# Side-chain changes in a nanobody against an Actinomadura DUF4404 family protein

The site on this DUF4404 family protein from Actinomadura poses a problem of mixed chemistry. Small and aliphatic helical residues lie among glutamates, an arginine and a histidine, beside a glycine-rich tail. A binder must cover the nonpolar surface while accommodating charges of both signs.

Target sequence: MTQNQQINAGPPREVEEALARVERLLDAHAGDLDEPGRARRDLADVREEADSDDPDTERMEGALTRLGRRVTGVAVLAEAVHALGTAIGVGG

Starting nanobody (VHH): QVQLVESGGGLVQPRGSLRLSCAASGFTFIFFDVSWYRQAPGKEREMVSTIRGFLGSTNYSDSVKGRFTISRDNAKNTVYLHMNSLKPEDTAVYYCNAEGVSPGPWGQGTQVTVSS

Modelled complex:
Amino acid sequence: MTQNQQINAGPPREVEEALARVERLLDAHAGDLDEPGRARRDLADVREEADSDDPDTERMEGALTRLGRRVTGVAVLAEAVHALGTAIGVGG
Amino acid sequence: QVQLVESGGGLVQPRGSLRLSCAASGFTFIFFDVSWYRQAPGKEREMVSTIRGFLGSTNYSDSVKGRFTISRDNAKNTVYLHMNSLKPEDTAVYYCNAEGVSPGPWGQGTQVTVSS
């Protein structure tokens, strides 16, 4: 049986945990948002950029900003998006 | 209810300093670009300085560059304008505005008066 090597590509563990938390909270609070589908797409854009071999800081910041603006009225979700940005190293 | 409250204005001598505050409620500043504007009597409102949302990069009008500094305290949901080397021509009502917040919450402004 040939030995397989699994190549791990993707964001650091703390970024993945922050992404997962936002995803869970977004699902839990979708009813509190005007456009939850658009919020999910913005989060997917963040994940896509975070998984990239050469992440673009401006594109990452843009996606995080769009997401944050959509969830700004739901405090726990806004805090989670801010924490995600901090984990990625974008925003202050 | 979305609200912006400016404060920190007052009467100051030339070459003096003031710190203005723009405190927000009902929304989170970090996701929006925040700008300071000023309006002197008989003049149009003009942009003074901007701090970009998540990125936090700053921009200044030529008339205040090197003298004013914009900053943000995310924990207090507040943006500051640190004004140094004040001149009589800086006399105006100062307003903050958060771009992208509709219907665009203008604050009531805070008066800065620099004695001549």

Numbering is sequential along each chain, without an antibody scheme. Every structure, and every gain, loss or neutral effect, is a computational estimate rather than a measurement.

The starting binder engages through two loops. In CDR1, T28 and F32 meet target T72, I30 touches target H82, and F31 lies against target G68, R69, A78 and V81. In CDR2, F54 reaches from target L64 to the tail, and L55 rests on target E61. Each step changes the incumbent, the best design so far, and is compared with it.

## T28A

T28A, in CDR1, gives a poorer predicted binder. The backbone of T28 hydrogen-bonds to target T72, whereas the alanine variant has no reliable pose. Alanine retains that backbone, so the effect may be indirect, with the threonine side chain helping to position the loop. The starting design remains the incumbent.

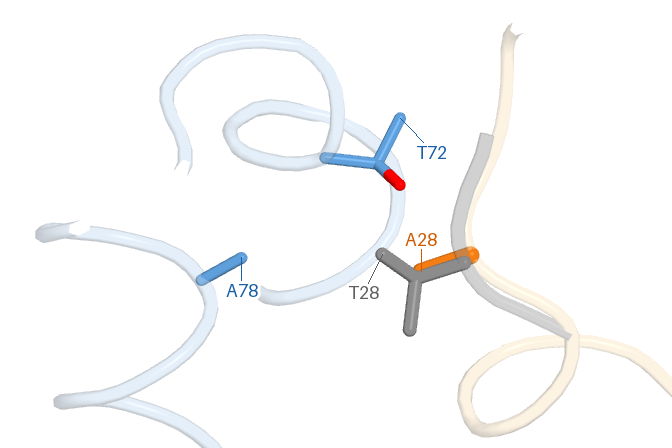
T28A near target T72 and A78, with the old side chain gray, the new one orange and target residues blue. Dashes in these pictures mark polar contacts in a single prediction; some don't hold up in repeat predictions, and the text doesn't count them.

## T28S/L55R

The T28S/L55R variant is a better predicted binder and becomes the incumbent. S28 keeps a hydroxyl and preserves the backbone hydrogen bond to target T72. In CDR2, leucine only touches target E61, while arginine retains that contact and adds a salt bridge and a backbone hydrogen bond. Charge pairing is a plausible source of the gain, although neither change is tested alone.

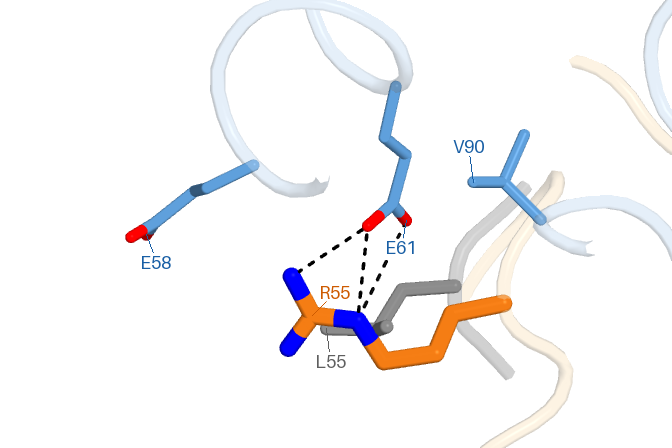
L55R with target E58, E61 and V90.

## F31Y/F32V

Changing adjacent CDR1 residues with F31Y/F32V yields a much poorer predicted binder. In the incumbent, F31 covers target G68, R69, A78 and V81 and hydrogen-bonds to R69 through its backbone, while F32 lies against target R69 and T72. The variant cannot be placed with confidence. Tyrosine may bring a hydroxyl onto a largely nonpolar patch, and valine may be too short to replace the second ring.

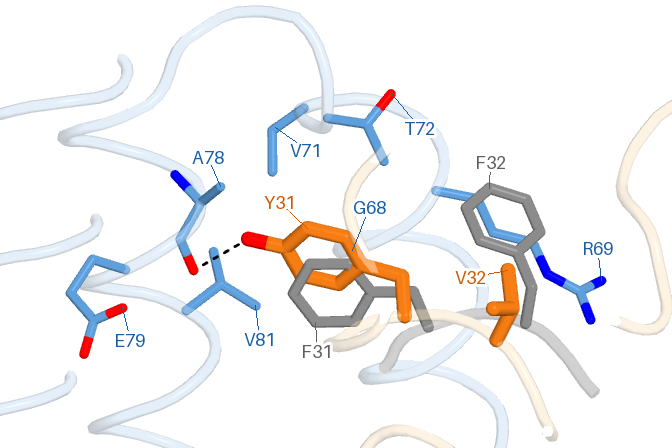
F31Y/F32V among target G68, R69, T72, A78 and V81.

## F27G/F54G

With F27G/F54G, the design is a far poorer predicted binder. The incumbent's F27 touches target T72. Its F54 contacts target L64, T65, V81, H82, G85 and G91, and shares a backbone hydrogen bond with target G92. Two glycines remove both rings and add flexibility to both loops, either of which could explain why no dependable pose emerges.

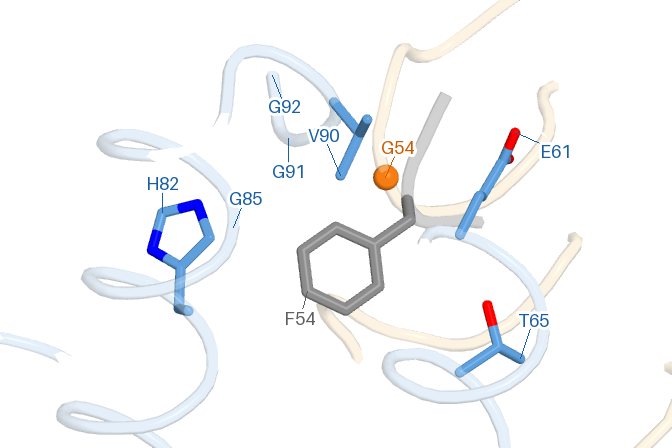
F54G, overlaid on the incumbent's pose, near target T65, H82, G85 and G91.

## F31W/F32Y

F31W/F32Y also produces a much poorer predicted binder. Both CDR1 positions remain aromatic, yet the phenylalanine contacts around target G68, R69 and T72 give way to an uncertain binding mode. Tryptophan is bulkier and tyrosine adds a polar tip, so ring size or polarity may matter as well as aromatic character. The pair is not kept.

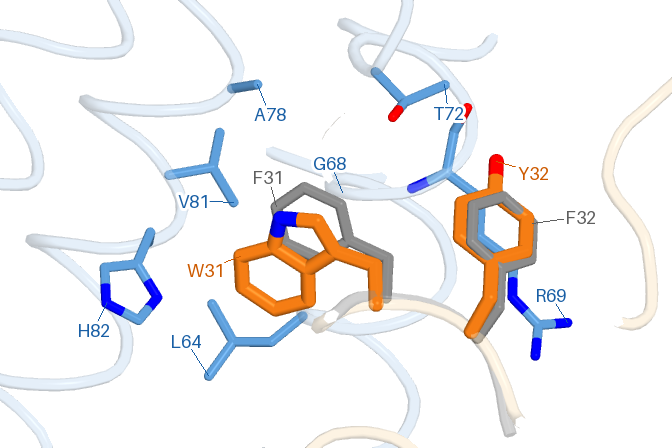
F31W/F32Y beside target G68, R69, T72, A78 and V81.

## S28D

The single change S28D makes a poorer predicted binder. The backbone hydrogen bond from S28 to target T72 can no longer be assigned, because the variant lacks a convincing pose. Aspartate replaces a neutral hydroxyl with a charge that is costly to shield from water. Together with the alanine result, this suggests a preference for a small hydroxyl-bearing side chain.

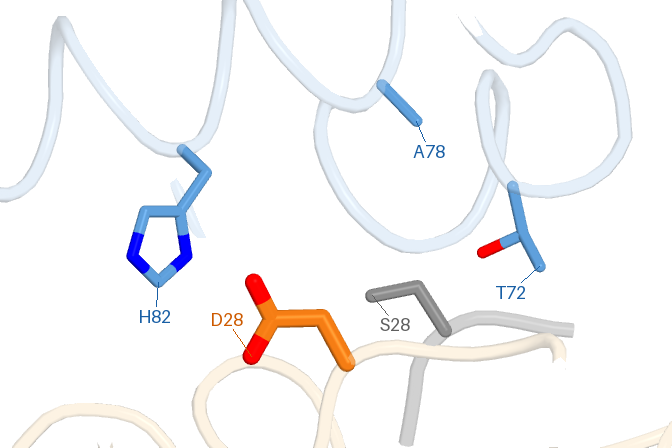
S28D near target T72, A78 and H82.

## S28Y/F32L

A much poorer predicted binder results from S28Y/F32L. Both original residues engage target T72, and F32 also meets target R69, but the variant's placement is unresolved. Tyrosine carries its hydroxyl on a large ring that may crowd the loop, while leucine lacks the flat face that phenylalanine offers to an arginine. Either change could be responsible.

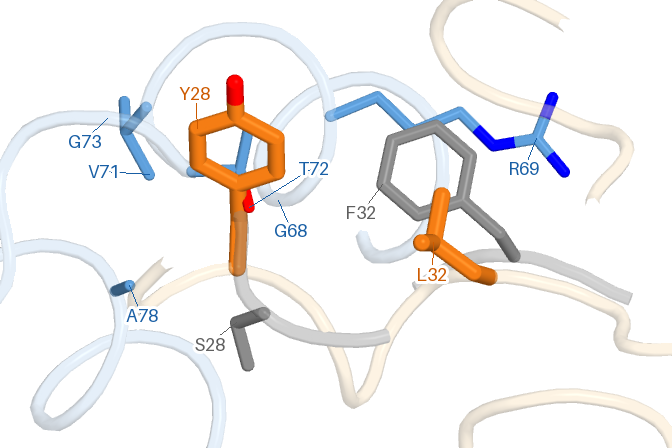
S28Y/F32L, superposed on the incumbent's pose, near target R69, T72 and G73.

## F31L/F54W

F31L/F54W leaves the design a far poorer predicted binder. Position 31 loses its ring over target G68 and V81, and position 54 gains a larger one between target L64 and the tail. No well-defined complex is obtained. Both replacements are hydrophobic, which suggests that shape matters in at least one of these places.

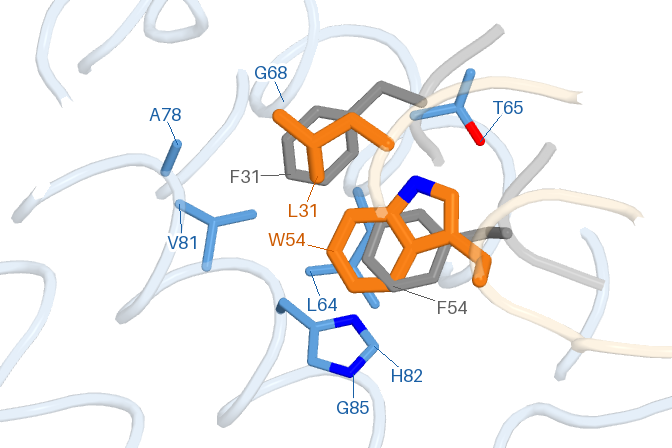
F31L/F54W with target L64, T65, G68, V81 and H82.

## F27Q/F31Q

The double change F27Q/F31Q gives a markedly poorer predicted binder. Flexible amides replace the ring against target T72 and the ring over target G68, A78 and V81, and the pose becomes unreliable. Nonpolar surface offers an amide few hydrogen-bonding partners, so glutamine probably fits badly at position 31, though the change at position 27 may contribute.

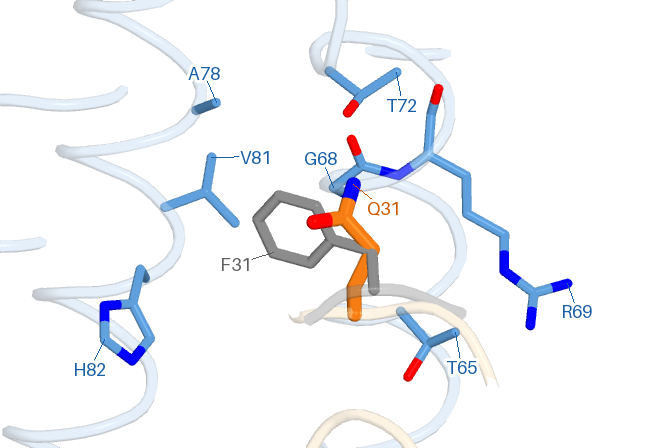
F31Q, placed on the incumbent's pose, near target G68, R69, A78 and V81.

## F31N/F32L

The F31N/F32L variant is a poorer predicted binder. Neither of the rings that flank target R69 remains, and no trustworthy pose is found. Asparagine is probably too short and polar to cover target A78 and V81. The loss is smaller than for the other changes involving F31, a difference the contacts do not explain.

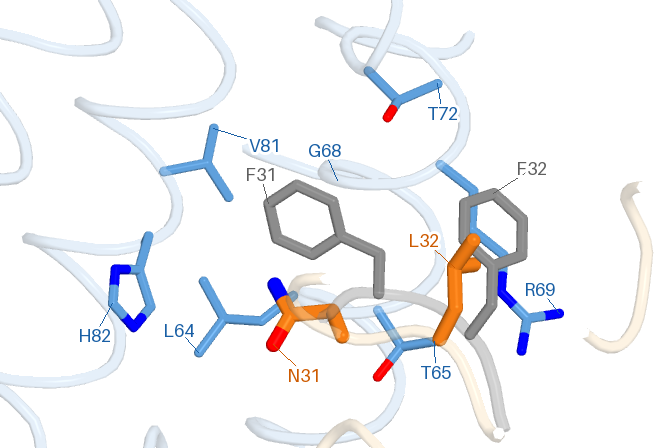
F31N/F32L, overlaid on the incumbent's pose, near target G68, R69, T72 and V81.

## I30E/F31Q

With I30E/F31Q, the nanobody is a much poorer predicted binder. The contact of I30 with target H82 and the broad coverage by F31 have no dependable counterpart in the variant. Glutamate can pair with a protonated histidine, but any such benefit is not evident here. Because F31Q also features in an earlier large loss, the effect of I30E remains unknown.

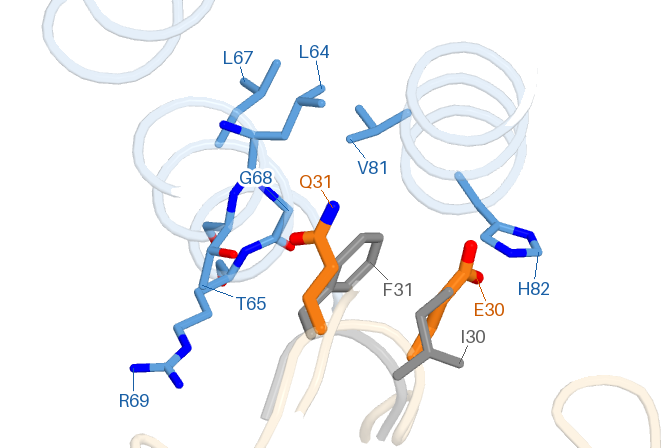
I30E/F31Q, superposed on the incumbent's pose, near target G68, R69, V81 and H82.

## F54L

F54L, in CDR2, gives a better predicted binder and is carried forward. Leucine retains the contact with target L64 and the backbone hydrogen bond with target G92, but gives up steady contact with target T65, V81, H82, G85 and G91. More extensive contact is therefore not always preferable. A smaller, branched side chain may sit more easily between the helices and the tail, although the contacts alone do not account for the gain.

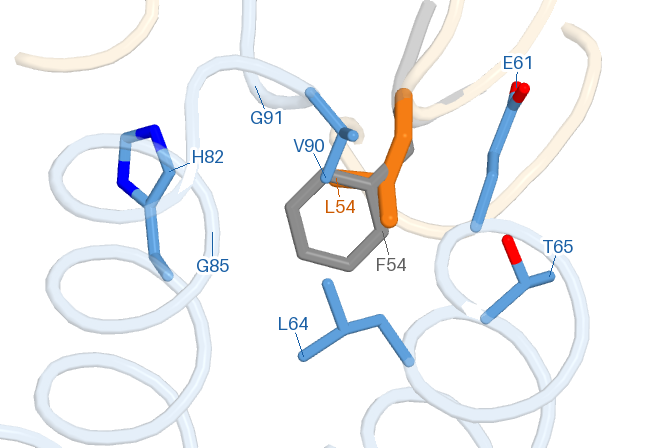
F54L among target L64, T65, H82, G85 and G91.

## I30V/R55G

Combining I30V with R55G produces a far poorer predicted binder. Valine shortens the side chain that touches target H82, and glycine removes the one that forms a salt bridge with target E61. The variant has no secure pose. Losing the charge pair while loosening CDR2 is the more drastic alteration and the likelier cause, but this step cannot separate the two changes.

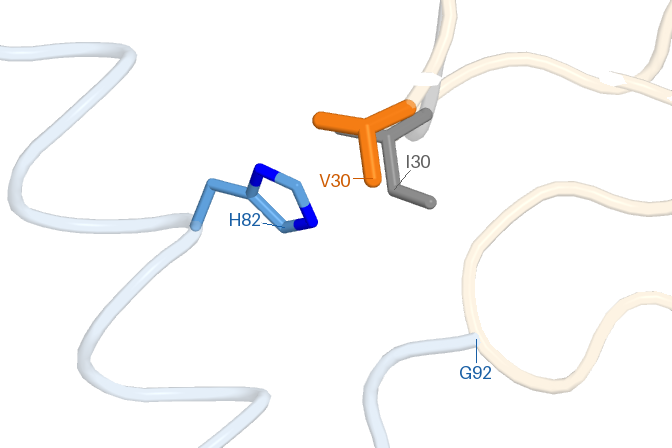
I30V, laid onto the incumbent's pose, near target H82 and G92.

## G104D

G104D is about as good a predicted binder as the incumbent, and is not retained. Neither glycine nor aspartate at this CDR3 position contacts the target consistently, so the added charge presumably faces solvent. Elsewhere, binder L54 picks up a contact with target G91, with no evident benefit.

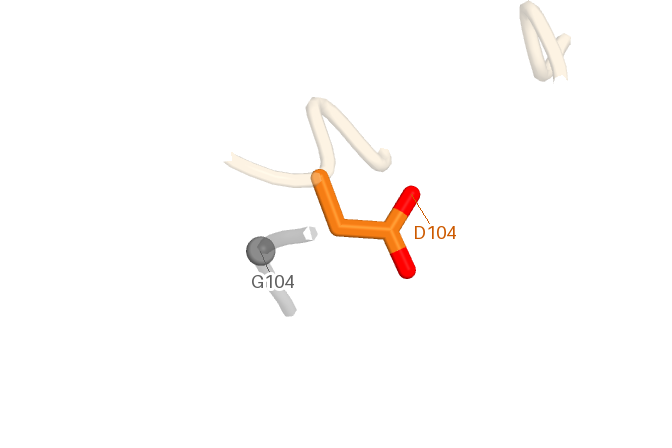
G104D, with no target residue close enough to be drawn.

## I30V/G53P

I30V/G53P makes a better predicted binder, and both changes enter the incumbent. V30 maintains the contact with target H82. In CDR2, G53 has no persistent contact, whereas proline rests against target T65, and binder R55 now also reaches target V90. Proline may both add surface and stiffen the loop, although its share of the gain is not isolated. Valine is tolerated here, which points to R55G as the cause of the earlier loss.

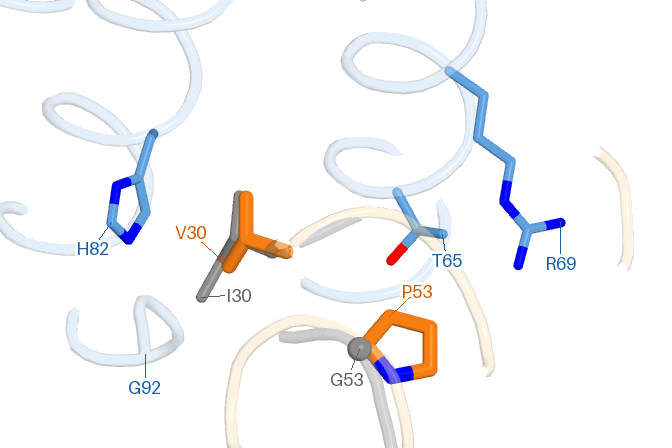
I30V/G53P with target T65, R69, H82 and G92.

## S28T/R55G

The S28T/R55G variant is a much poorer predicted binder. S28 hydrogen-bonds to target T72, and R55 pairs with target E61 while touching target V90, but the variant's position is uncertain. Threonine supports the same hydrogen bond in the starting design, so removal of the arginine side chain is again the more probable explanation.

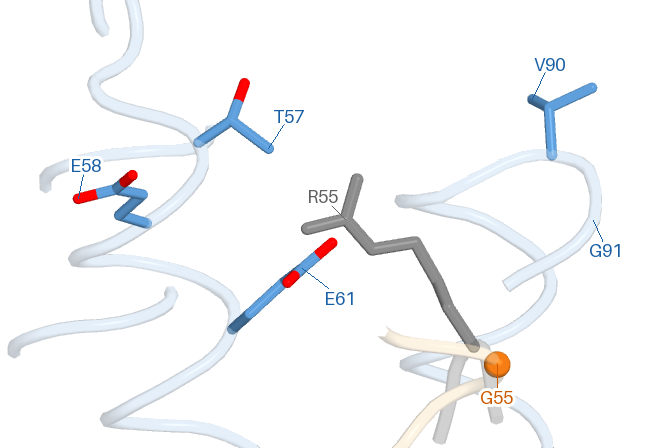
R55G near target E58, E61, V90 and G91.

## F29L

F29L yields a better predicted binder and becomes the incumbent. Neither side chain at this CDR1 position makes lasting contact with the target, so direct interactions do not explain the result. Position 29 commonly points into the nanobody's own fold, and leucine may adjust how the loop presents its neighbours.

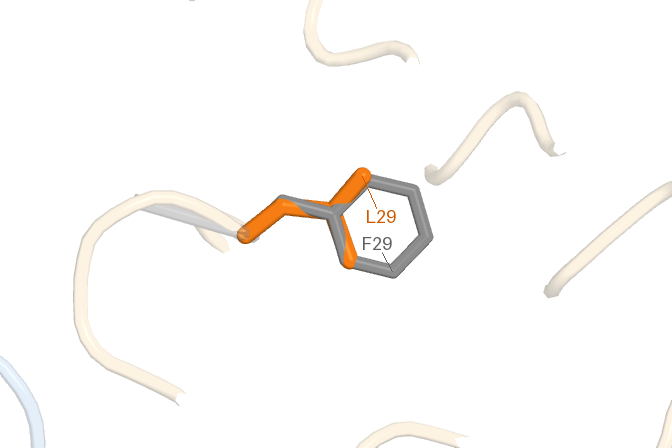
F29L, with no target residue near enough to be shown.

## F27E

F27E gives a far poorer predicted binder and is not kept. Glutamate still touches target T72, and binder R55 gains a backbone hydrogen bond with target V90. However, binder F31 loses target A78 and binder F32 loses target T72. The ring at position 27 may therefore support the arrangement of CDR1, a role consistent with the losses in the variants carrying glycine or glutamine there.

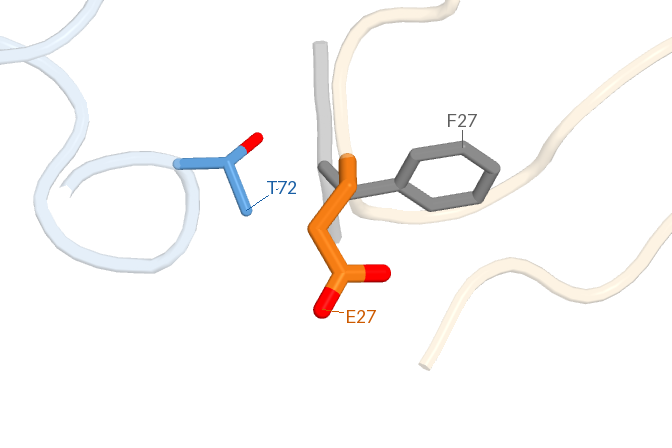
F27E beside target T72.

## The resulting design

The best design overall carries T28S/F29L/I30V/G53P/F54L/L55R. It is a far better predicted binder than the starting nanobody, and its interface is modelled with confidence.

Final sequence: QVQLVESGGGLVQPRGSLRLSCAASGFSLVFFDVSWYRQAPGKEREMVSTIRPLRGSTNYSDSVKGRFTISRDNAKNTVYLHMNSLKPEDTAVYYCNAEGVSPGPWGQGTQVTVSS

In this model, binder L54 contacts target E61, L64, T65 and V90, and binder F31 extends to target H82. Two unchanged binder residues also take part. D33 forms a salt bridge with target R69, and framework N74 touches target H82 and hydrogen-bonds to the backbone of target G92.

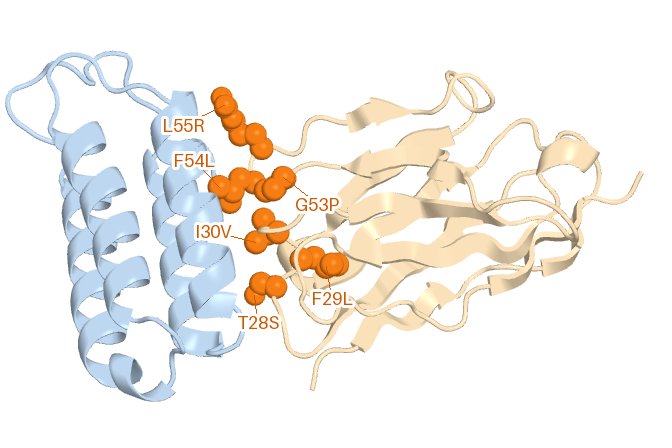
The final complex, with the target pale blue, the binder pale orange and side chains that differ from the start as orange spheres.

## What this target wants from a binder

The predictions favor an interface carried by CDR1 and CDR2. In CDR1, they favor phenylalanine at position 27 beside target T72, at 31 over target G68, R69, A78 and V81, and at 32 against target R69 and T72. Every variant replacing one of these is a poorer predicted binder, although only position 27 is tested alone. Position 28 suits serine or threonine, position 29 suits leucine, and position 30 accepts valine or isoleucine against target H82.

In CDR2, the predictions favor proline at 53 against target T65, leucine at 54 against target L64, and arginine at 55 opposite target E61. The proline and arginine are each introduced with another change, so their individual credit is inferred.

The predictions disfavor glutamate at 27 and alanine or aspartate at 28. On the evidence of paired changes, they also argue against replacing F31 or F32, even with other aromatics, against tyrosine at 28, against glycine or tryptophan at 54, and against glycine at 55.